# Side-chain chemistry of a minibinder against the Mrr restriction system protein

This site on the Mrr restriction system protein of Lacticaseibacillus poses a mixed chemical problem. Exposed proline, alanine and glycine offer nonpolar surface, but they lie among charged side chains and polar loops. A binder must cover the former without depriving the latter of hydrogen-bond partners.

Target sequence: MKLTSKKVHEQPLYQTHEKELAQRSREDGFSNAQDLGTIDIDELDQIRGQIIAYNNRIATELIERIRESEPVFFEHLVADLLTKMGYQGQNGSTIVTPQSNDGGIDAIINQDPLGTSTVYLQAKRYQASNIVQRPAIDTFYGALSRVHADRGVFITTSSFSKSAQETAKGFSIVLIDGIRLSGLMLKYHVGVQVRYHDELLKLDEDYFE

Starting 76-residue minibinder: SKDELLERFFELYSEFDNEYYYNYEDDPEAKEKFEVFNDVIELGYEYLESDDSEEAEELAEIQIERAKELLEEFKQ

Predicted structure:
């Protein structure tokens, strides 16, 4: 007859071992045995929190590096991000038009081969202090309308004013600020790479039955 | 017409933004001038949103002339 996990926990020897582990933990500054399940949850949350904090520092450094780059480099970066996100599908085309006098990237993205779903995208590499104002959104909407695109996406490395955000909602324009841009870049591994990959392990309770 | 005035605002904004973005983004005086320019453009859009009257178009044309002057001064 196999001992179940519950029966093993109720054996006198197992309970004595838990007491010894708890006593050693208190002597070494560790928590007691009755917190074993709570310790696992708290420890996982601490590890997740440290990973999140580390990657947030990477995202911050990434956006700062992008702001220090040449505008034309930012244009290529946005095109690479769109490709990694899957916006360059089969026979779908991403037309990047670097307008040498425009200070940014304009792209018309066909999400299908027949061009029945199009997105007009503009991206501006701004310093953090250069907040995108409403006139930029009004101007973008005019350009979107002239090319007859179905949707608009405006990307910046800075932020959007409240007035710009309200105007974009009225026009059904998606706004992507620097914080969200860096998050997308981390998610799709643009400008970053996996530094370290490791495993968190737990006991295989079935193995001991 | 309203559409023609909107087109003129789009063109003026695009030109100023490109000049600022490519050449002057790190310059605090240029930033202040760009902010004044943005206010003029925004006021022009507000006049055209308010109604389709001849008076609203005349006020918007005044903002176009102010925007043109600001752009000319900025490029000098």
């Amino acid at each position: 007859m196999k001992l179940t996990s519950k029966k093993v926990h109720e054996q006198p020897l197992y309970q004595t071992h838990e007491k010894e582990l708890a006593q050693r933990s208190r002597e070494d500054g560790f928590s007691n045995a009755q917190d074993l399940g709570t310790i696992d949850i708290d420890e996982l949350d601490q590890i997740r929190g440290q990973i999140i904090a580390y990657n947030n520092r990477i995202a911050t450094e990434l956006i700062e590096r992008i702001r220090e780059s040449e505008p034309v480099f930012f244009e290529h970066l946005v095109a690479d991000l769109l490709t990694k996100m899957g916006y360059q599908g089969q026979n779908g085309s991403t037309i990047v038009t670097p307008q040498s006098n425009d200070g940014g990237i304009d792209a018309i993205i066909n999400q299908d081969p027949l061009g029945t779903s199009t997105v007009y995208l503009q991206a501006k590499r701004y310093q953090a202090s250069n907040i995108v104002q409403r006139p930029a959104i009004d101007t973008f909407y005019g350009a979107l309308s002239r090319v007859h695109a179905d949707r608009g996406v405006f990307i910046t490395t800075s932020s959007f004013s409240k007035s710009a955000q309200e105007t974009a909602k009225g026009f059904s324009i998606v706004l992507i600020d620097g914080i969200r841009l860096s998050g997308l870049m981390l998610k799709y591994h643009v400008g970053v790479q996996v530094r370290y990959h490791d495993e968190l392990l737990k006991l295989d309770e079935d193995y001991f039955e | 017409s309203k559409d023609e005035l909107l087109e003129r605002f789009f063109e003026l904004y695009s030109e100023f933004d490109n000049e600022y973005y490519y050449n002057y983004e790190d310059d605090p005086e240029a930033k202040e001038k760009f902010e004044v320019f943005n206010d003029v453009i925004e006021l022009g859009y507000e006049y055209l949103e308010s109604d389709d009257s001849e008076e609203a178009e005349e006020l918007a044309e005044i903002q176009i002339e102010r925007a043109k002057e600001l752009l000319e001064e900025f490029k000098q």

All structures and outcomes here come from computation, not from experiment. Each candidate carries swaps in the binder and is compared with the reference, the best design so far, which is initially the starting sequence.

## The end of helix 1 and the middle of helix 2

Tyr22Glu ranks worse. The helix 1 tyrosine only grazes target Glu75, Gln99 and Gly103, yet without it the complex cannot be modelled reliably. Repulsion between the new carboxylate and Glu75 may be responsible.

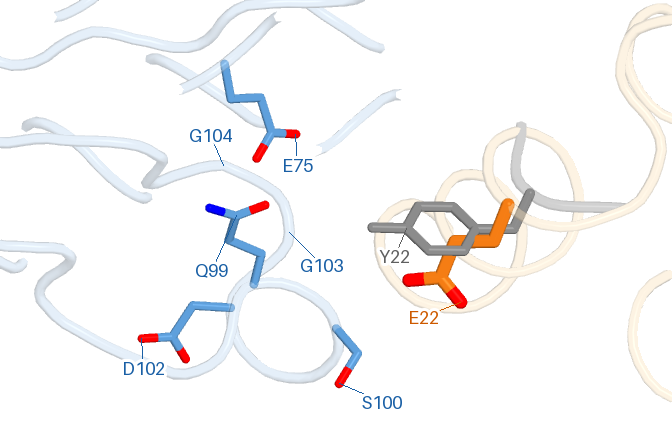
Tyr22Glu near target Glu75, Gln99 and Gly103, with the old side chain gray, the new one orange and target residues blue. Here and below, any dashes link polar atoms that lie close in one sampled model; only those that persist from model to model count as bonds in the text.

Asn38His, in helix 2, also ranks worse. The asparagine rests against target Gln133 and Pro135, where a bulkier imidazole may not fit, although the candidate's placement is too uncertain to tell.

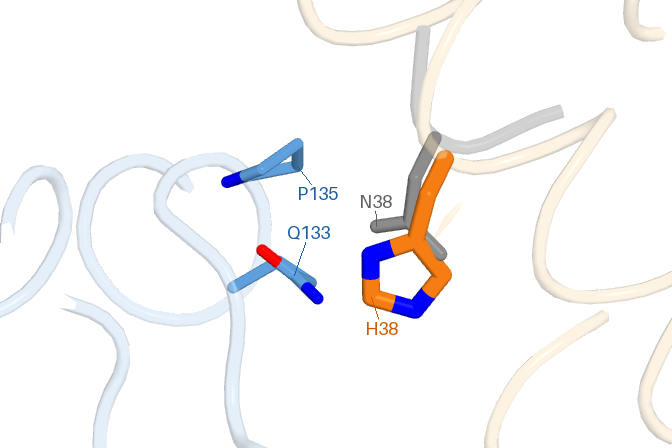
Asn38His beside target Gln133 and Pro135.

With Tyr21Trp, the design ranks worse. The helix 1 tyrosine lies against target Pro71, Arg125 and Tyr126 and hydrogen-bonds to the Arg125 backbone. Tryptophan yields no dependable pose, suggesting that a larger ring is no substitute.

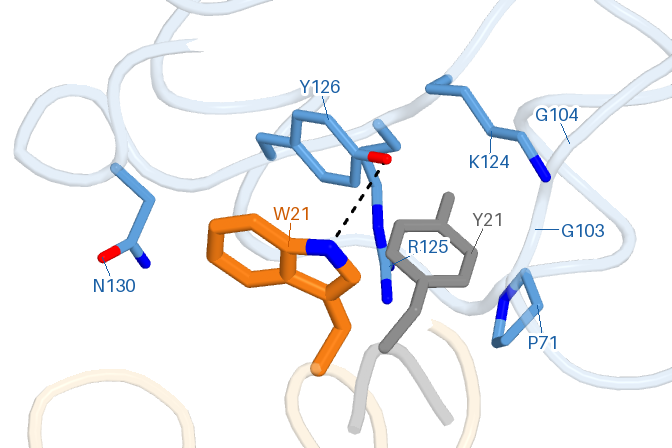
Tyr21Trp near target Pro71, Arg125 and Tyr126.

The pair Tyr21Phe and Lys31Arg ranks worse, with no settled binding mode. Phenylalanine lacks the tyrosine hydroxyl, while arginine replaces a helix 2 lysine that hydrogen-bonds to the backbone of target Ser129. Either change could be at fault.

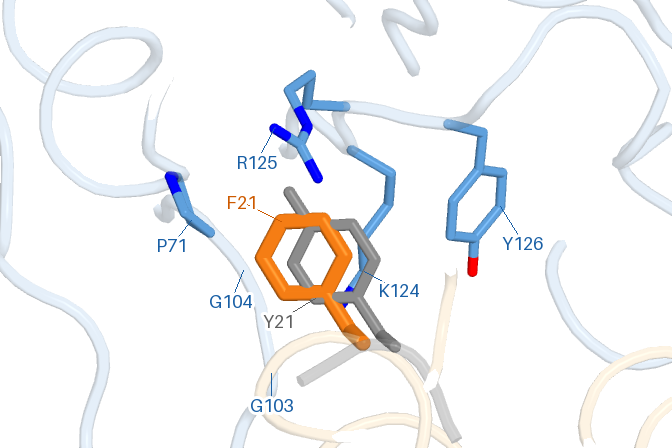
Tyr21Phe near target Pro71, Arg125 and Tyr126.

## Along helix 1 and across to helix 2

Tyr13Glu ranks far worse and leaves the pose unresolved. The original ring covers target Pro135, Ala136 and Thr139, a largely nonpolar patch that probably cannot compensate a carboxylate for its lost water.

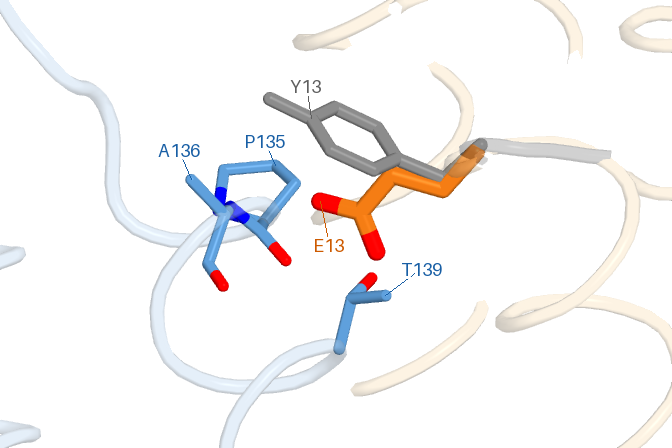
Tyr13Glu laid onto the reference pose, by target Pro135, Ala136 and Thr139.

Tyr20Asp likewise ranks far worse. The tyrosine both leans on and hydrogen-bonds to target Asn130. Aspartate may be too short for this and is a poor helix former, but there is no reliable structure in which to check.

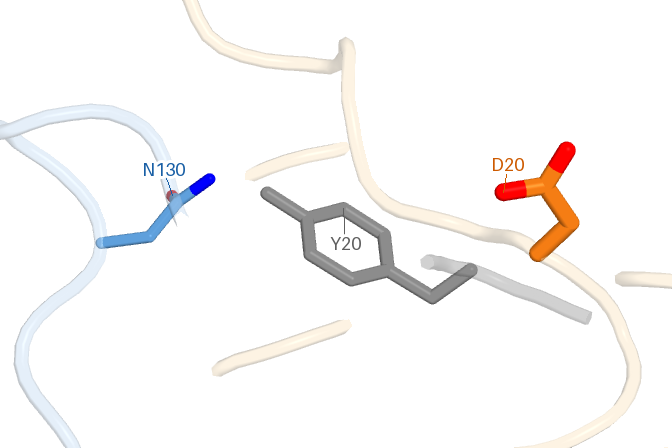
Tyr20Asp laid onto the reference pose, by target Asn130.

A candidate combining Tyr21Asn, Tyr22His and Glu42Phe ranks far worse and cannot be placed with confidence. It replaces both tyrosines near the end of helix 1 and a helix 2 glutamate lying against target Arg134 and Pro135. Their separate costs are unknown.

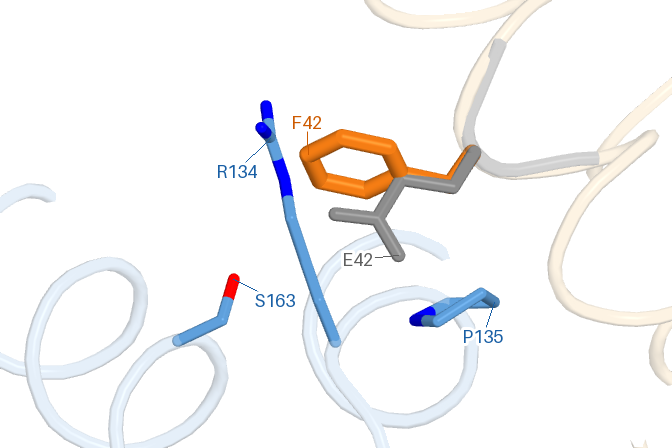
Glu42Phe laid onto the reference pose, by target Arg134, Pro135 and Ser163.

Asn18Asp leaves the ranking essentially unchanged. The asparagine brushes target Asn101 and Gly103, and the similarly sized aspartate settles against Asn101 without forming a salt bridge. The starting design remains the reference.

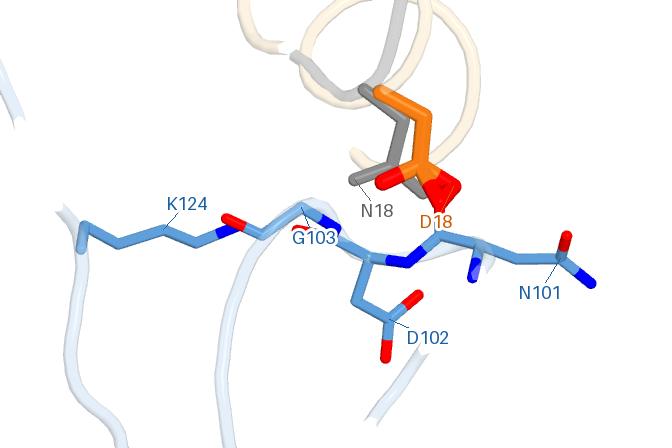
Asn18Asp near target Asn101, Asp102, Gly103 and Lys124.

Together, Phe10Tyr, Tyr13Phe and Tyr21Glu rank better and become the reference. Binder Tyr10 keeps target Thr139 and Gly142 while exchanging Arg146 for Asp138, and Phe13 covers the same patch as its predecessor. Binder Glu21 retains contact with target Pro71, Tyr126 and the Arg125 backbone, and adds a salt bridge to Lys124. That charge pairing plausibly helps offset the loss of binder Tyr20's hydrogen bond to target Asn130, but no swap is isolated here.

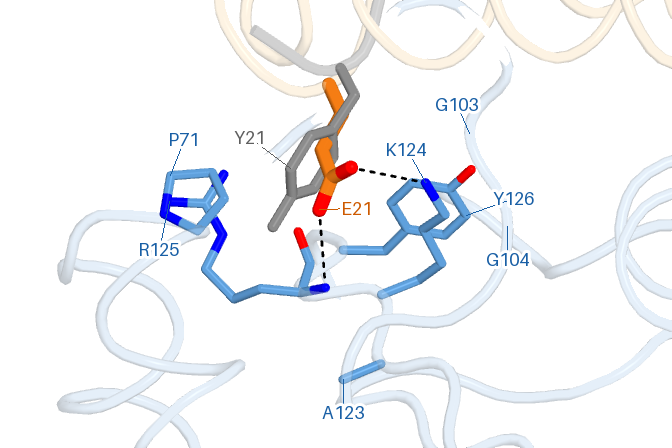
Tyr21Glu among target Pro71, Lys124, Arg125 and Tyr126.

## The end of helix 2 and the face of helix 1

Tyr45Phe ranks better and is carried forward. The tyrosine lies against target Asp138, whereas phenylalanine also reaches Pro135. Removing the hydroxyl may let the ring sit more snugly against the proline.

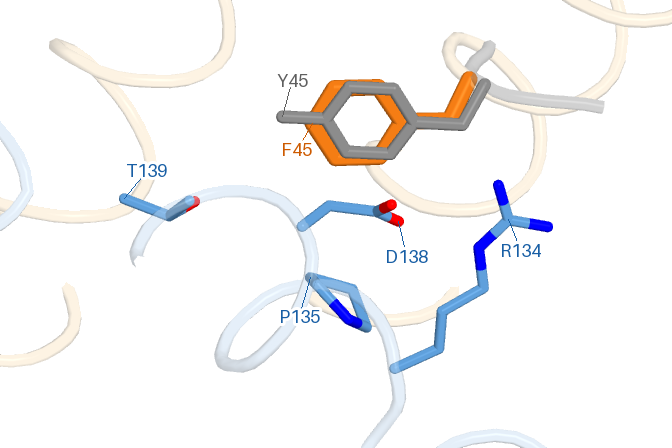
Tyr45Phe beside target Pro135 and Asp138.

On its own, Glu42Phe ranks worse. In the reference, the glutamate touches target Arg134 and Pro135 and hydrogen-bonds to Ser163, while phenylalanine keeps only Arg134. Binder Asn38 also loses target Pro135, and a new salt bridge from binder Glu46 to target Arg134 apparently does not compensate.

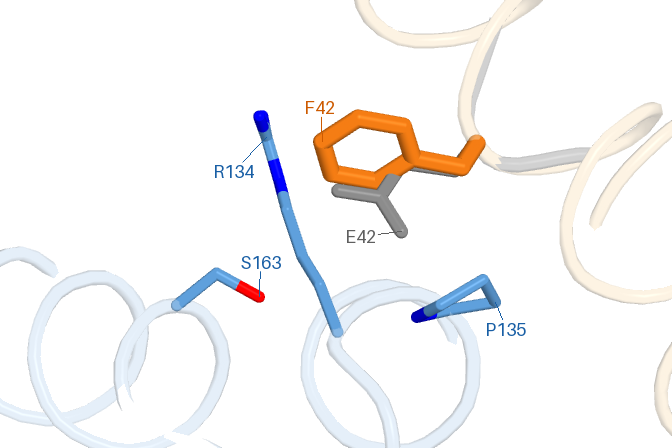
Glu42Phe near target Arg134, Pro135 and Ser163.

The combination of Tyr10Leu, Glu21Pro and Glu35Asp ranks far worse, and no credible pose emerges. Leucine removes the ring over target Thr139 and Gly142. Proline cannot pair with target Lys124 and may distort helix 1. Binder Glu35 only skims target Gln133, making it a less likely cause, though the effects cannot be separated.

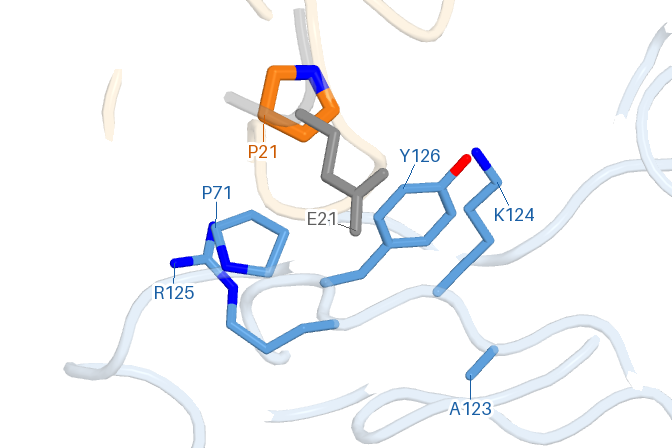
Glu21Pro laid onto the reference pose, by target Pro71, Lys124, Arg125 and Tyr126.

## The connecting loop and its flanking helices

Glu25Gln ranks better, giving a new reference. This loop residue surrenders its salt bridge with target Arg125 but gains a hydrogen bond to that residue's backbone, while keeping its contacts with Tyr126, Gln127 and Asn130. An amide can donate as well as accept hydrogen bonds, which probably suits the exposed backbone. Binder Tyr20 also regains target Asn130, and binder Asp17 fits against target Lys124.

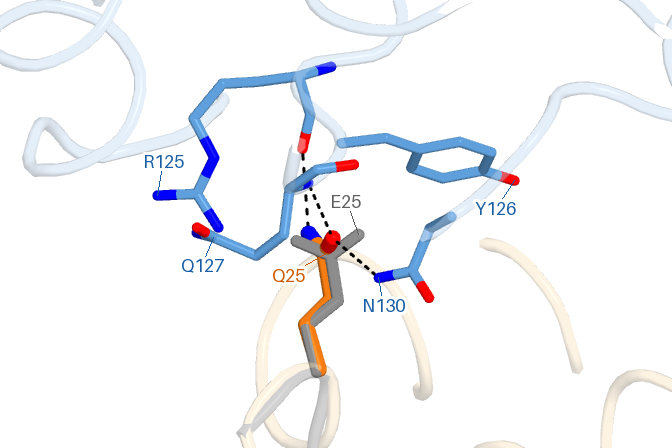
Glu25Gln beside target Arg125, Tyr126, Gln127 and Asn130.

Glu21Val with Asp26Asn ranks worse. Valine still touches target Pro71 and Tyr126 but loses the Lys124 salt bridge and the bond to the Arg125 backbone. Binder Asp17 and Asn18 each give up an interaction with target Lys124 too. Loop position 26 stays marginal to target Gln127, so the valine is the likelier cause.

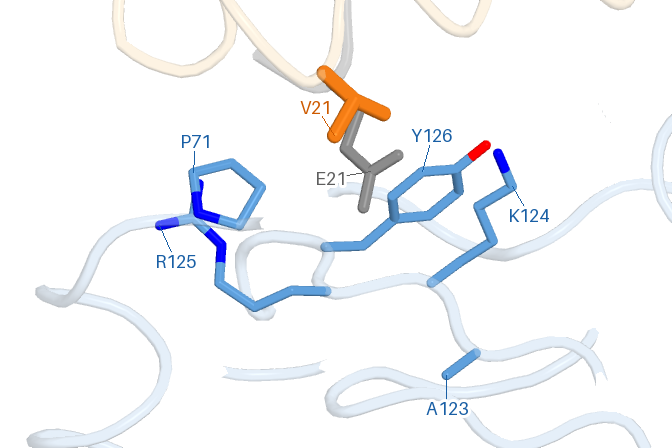
Glu21Val near target Pro71, Lys124, Arg125 and Tyr126.

Introducing Phe34Trp and Ile41Val in helix 2 gives a design that ranks better, and both swaps are kept. Phenylalanine hardly reaches target Tyr126, whereas tryptophan, with its indole NH, hydrogen-bonds to target Asn130. Binder Tyr20 and Gln25 lose their bonds to that asparagine, and the smaller Val41 maintains contact with target Pro135. Given this exchange of partners, the source of the gain is unclear.

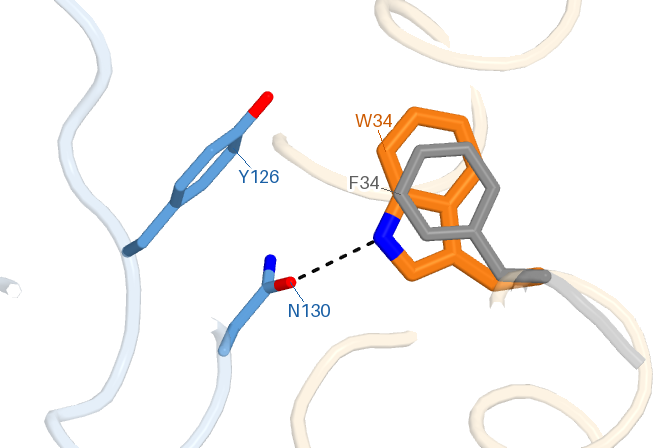
Phe34Trp near target Tyr126 and Asn130.

For Leu43Ala with Glu46Asp, the ranking stays about the same, and neither swap is retained. Helix 2 position 43 has no persistent target contact in either form. Asp46 turns a glancing contact with target Arg134 into a salt bridge, but the contacts do not explain why no benefit follows.

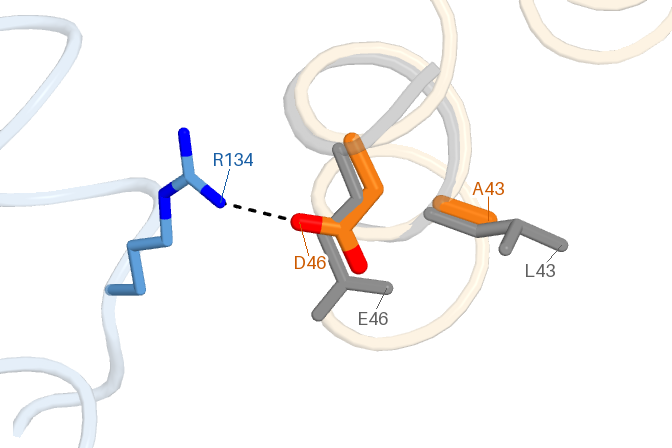
Glu46Asp and Leu43Ala with target Arg134.

Glu21Trp ranks worse. The indole keeps target Pro71, Tyr126 and the Arg125 backbone bond and extends to Asp102 and Gly103, but the Lys124 salt bridge disappears. Binder Asp17 also sits less closely against that lysine. Although binder Tyr20 and Asn38 gain contact with target Asn130 and Pro135, respectively, charge pairing seems to matter more here than added surface.

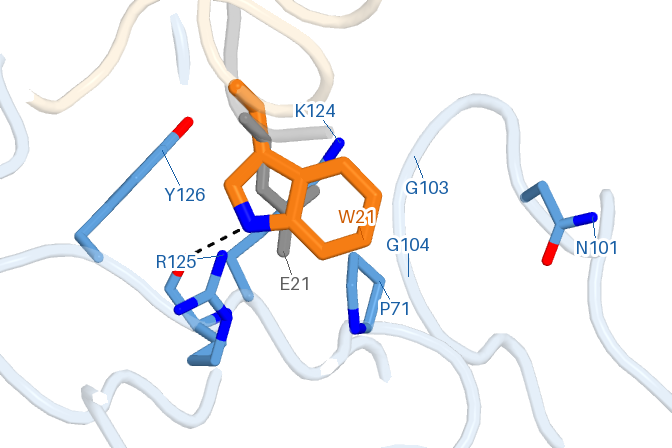
Glu21Trp among target Pro71, Gly103, Lys124, Arg125 and Tyr126.

## The interface as a whole

The best design carries Phe10Tyr, Tyr13Phe, Tyr21Glu, Glu25Gln, Phe34Trp, Ile41Val and Tyr45Phe. It ranks far better than the start, and its interface is predicted with confidence.

Final sequence: SKDELLERFYELFSEFDNEYEYNYQDDPEAKEKWEVFNDVVELGFEYLESDDSEEAEELAEIQIERAKELLEEFKQ

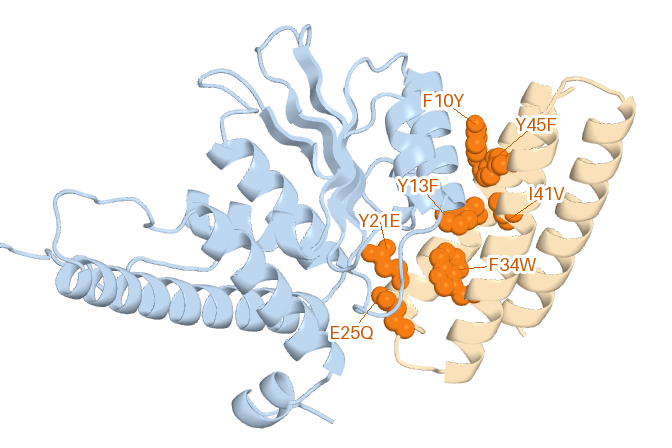
The final complex, with the target pale blue, the binder pale orange and side chains that differ from the start shown as orange spheres.

The predictions favor covering the target helix from Pro135 to Gly142 with aromatic rings at binder positions 10, 13 and 45 and an aliphatic side chain at 41. At 45, phenylalanine is preferred to tyrosine. Acids meet the surrounding positive charges: binder Glu7 pairs with target Arg146, Asp17 and Glu21 with Lys124, and Glu49 with Arg134. Binder Glu42 supplies a hydrogen bond to target Ser163.

Along the target loop from Arg125 to Asn130, the predictions favor neutral hydrogen-bonding groups, notably binder Gln25 against the backbone and, less certainly, Trp34 against Asn130. They argue against the acids tried in place of the rings at binder positions 13, 20 and 22, histidine at 38, phenylalanine at 42, and trading Glu21 for a nonpolar side chain.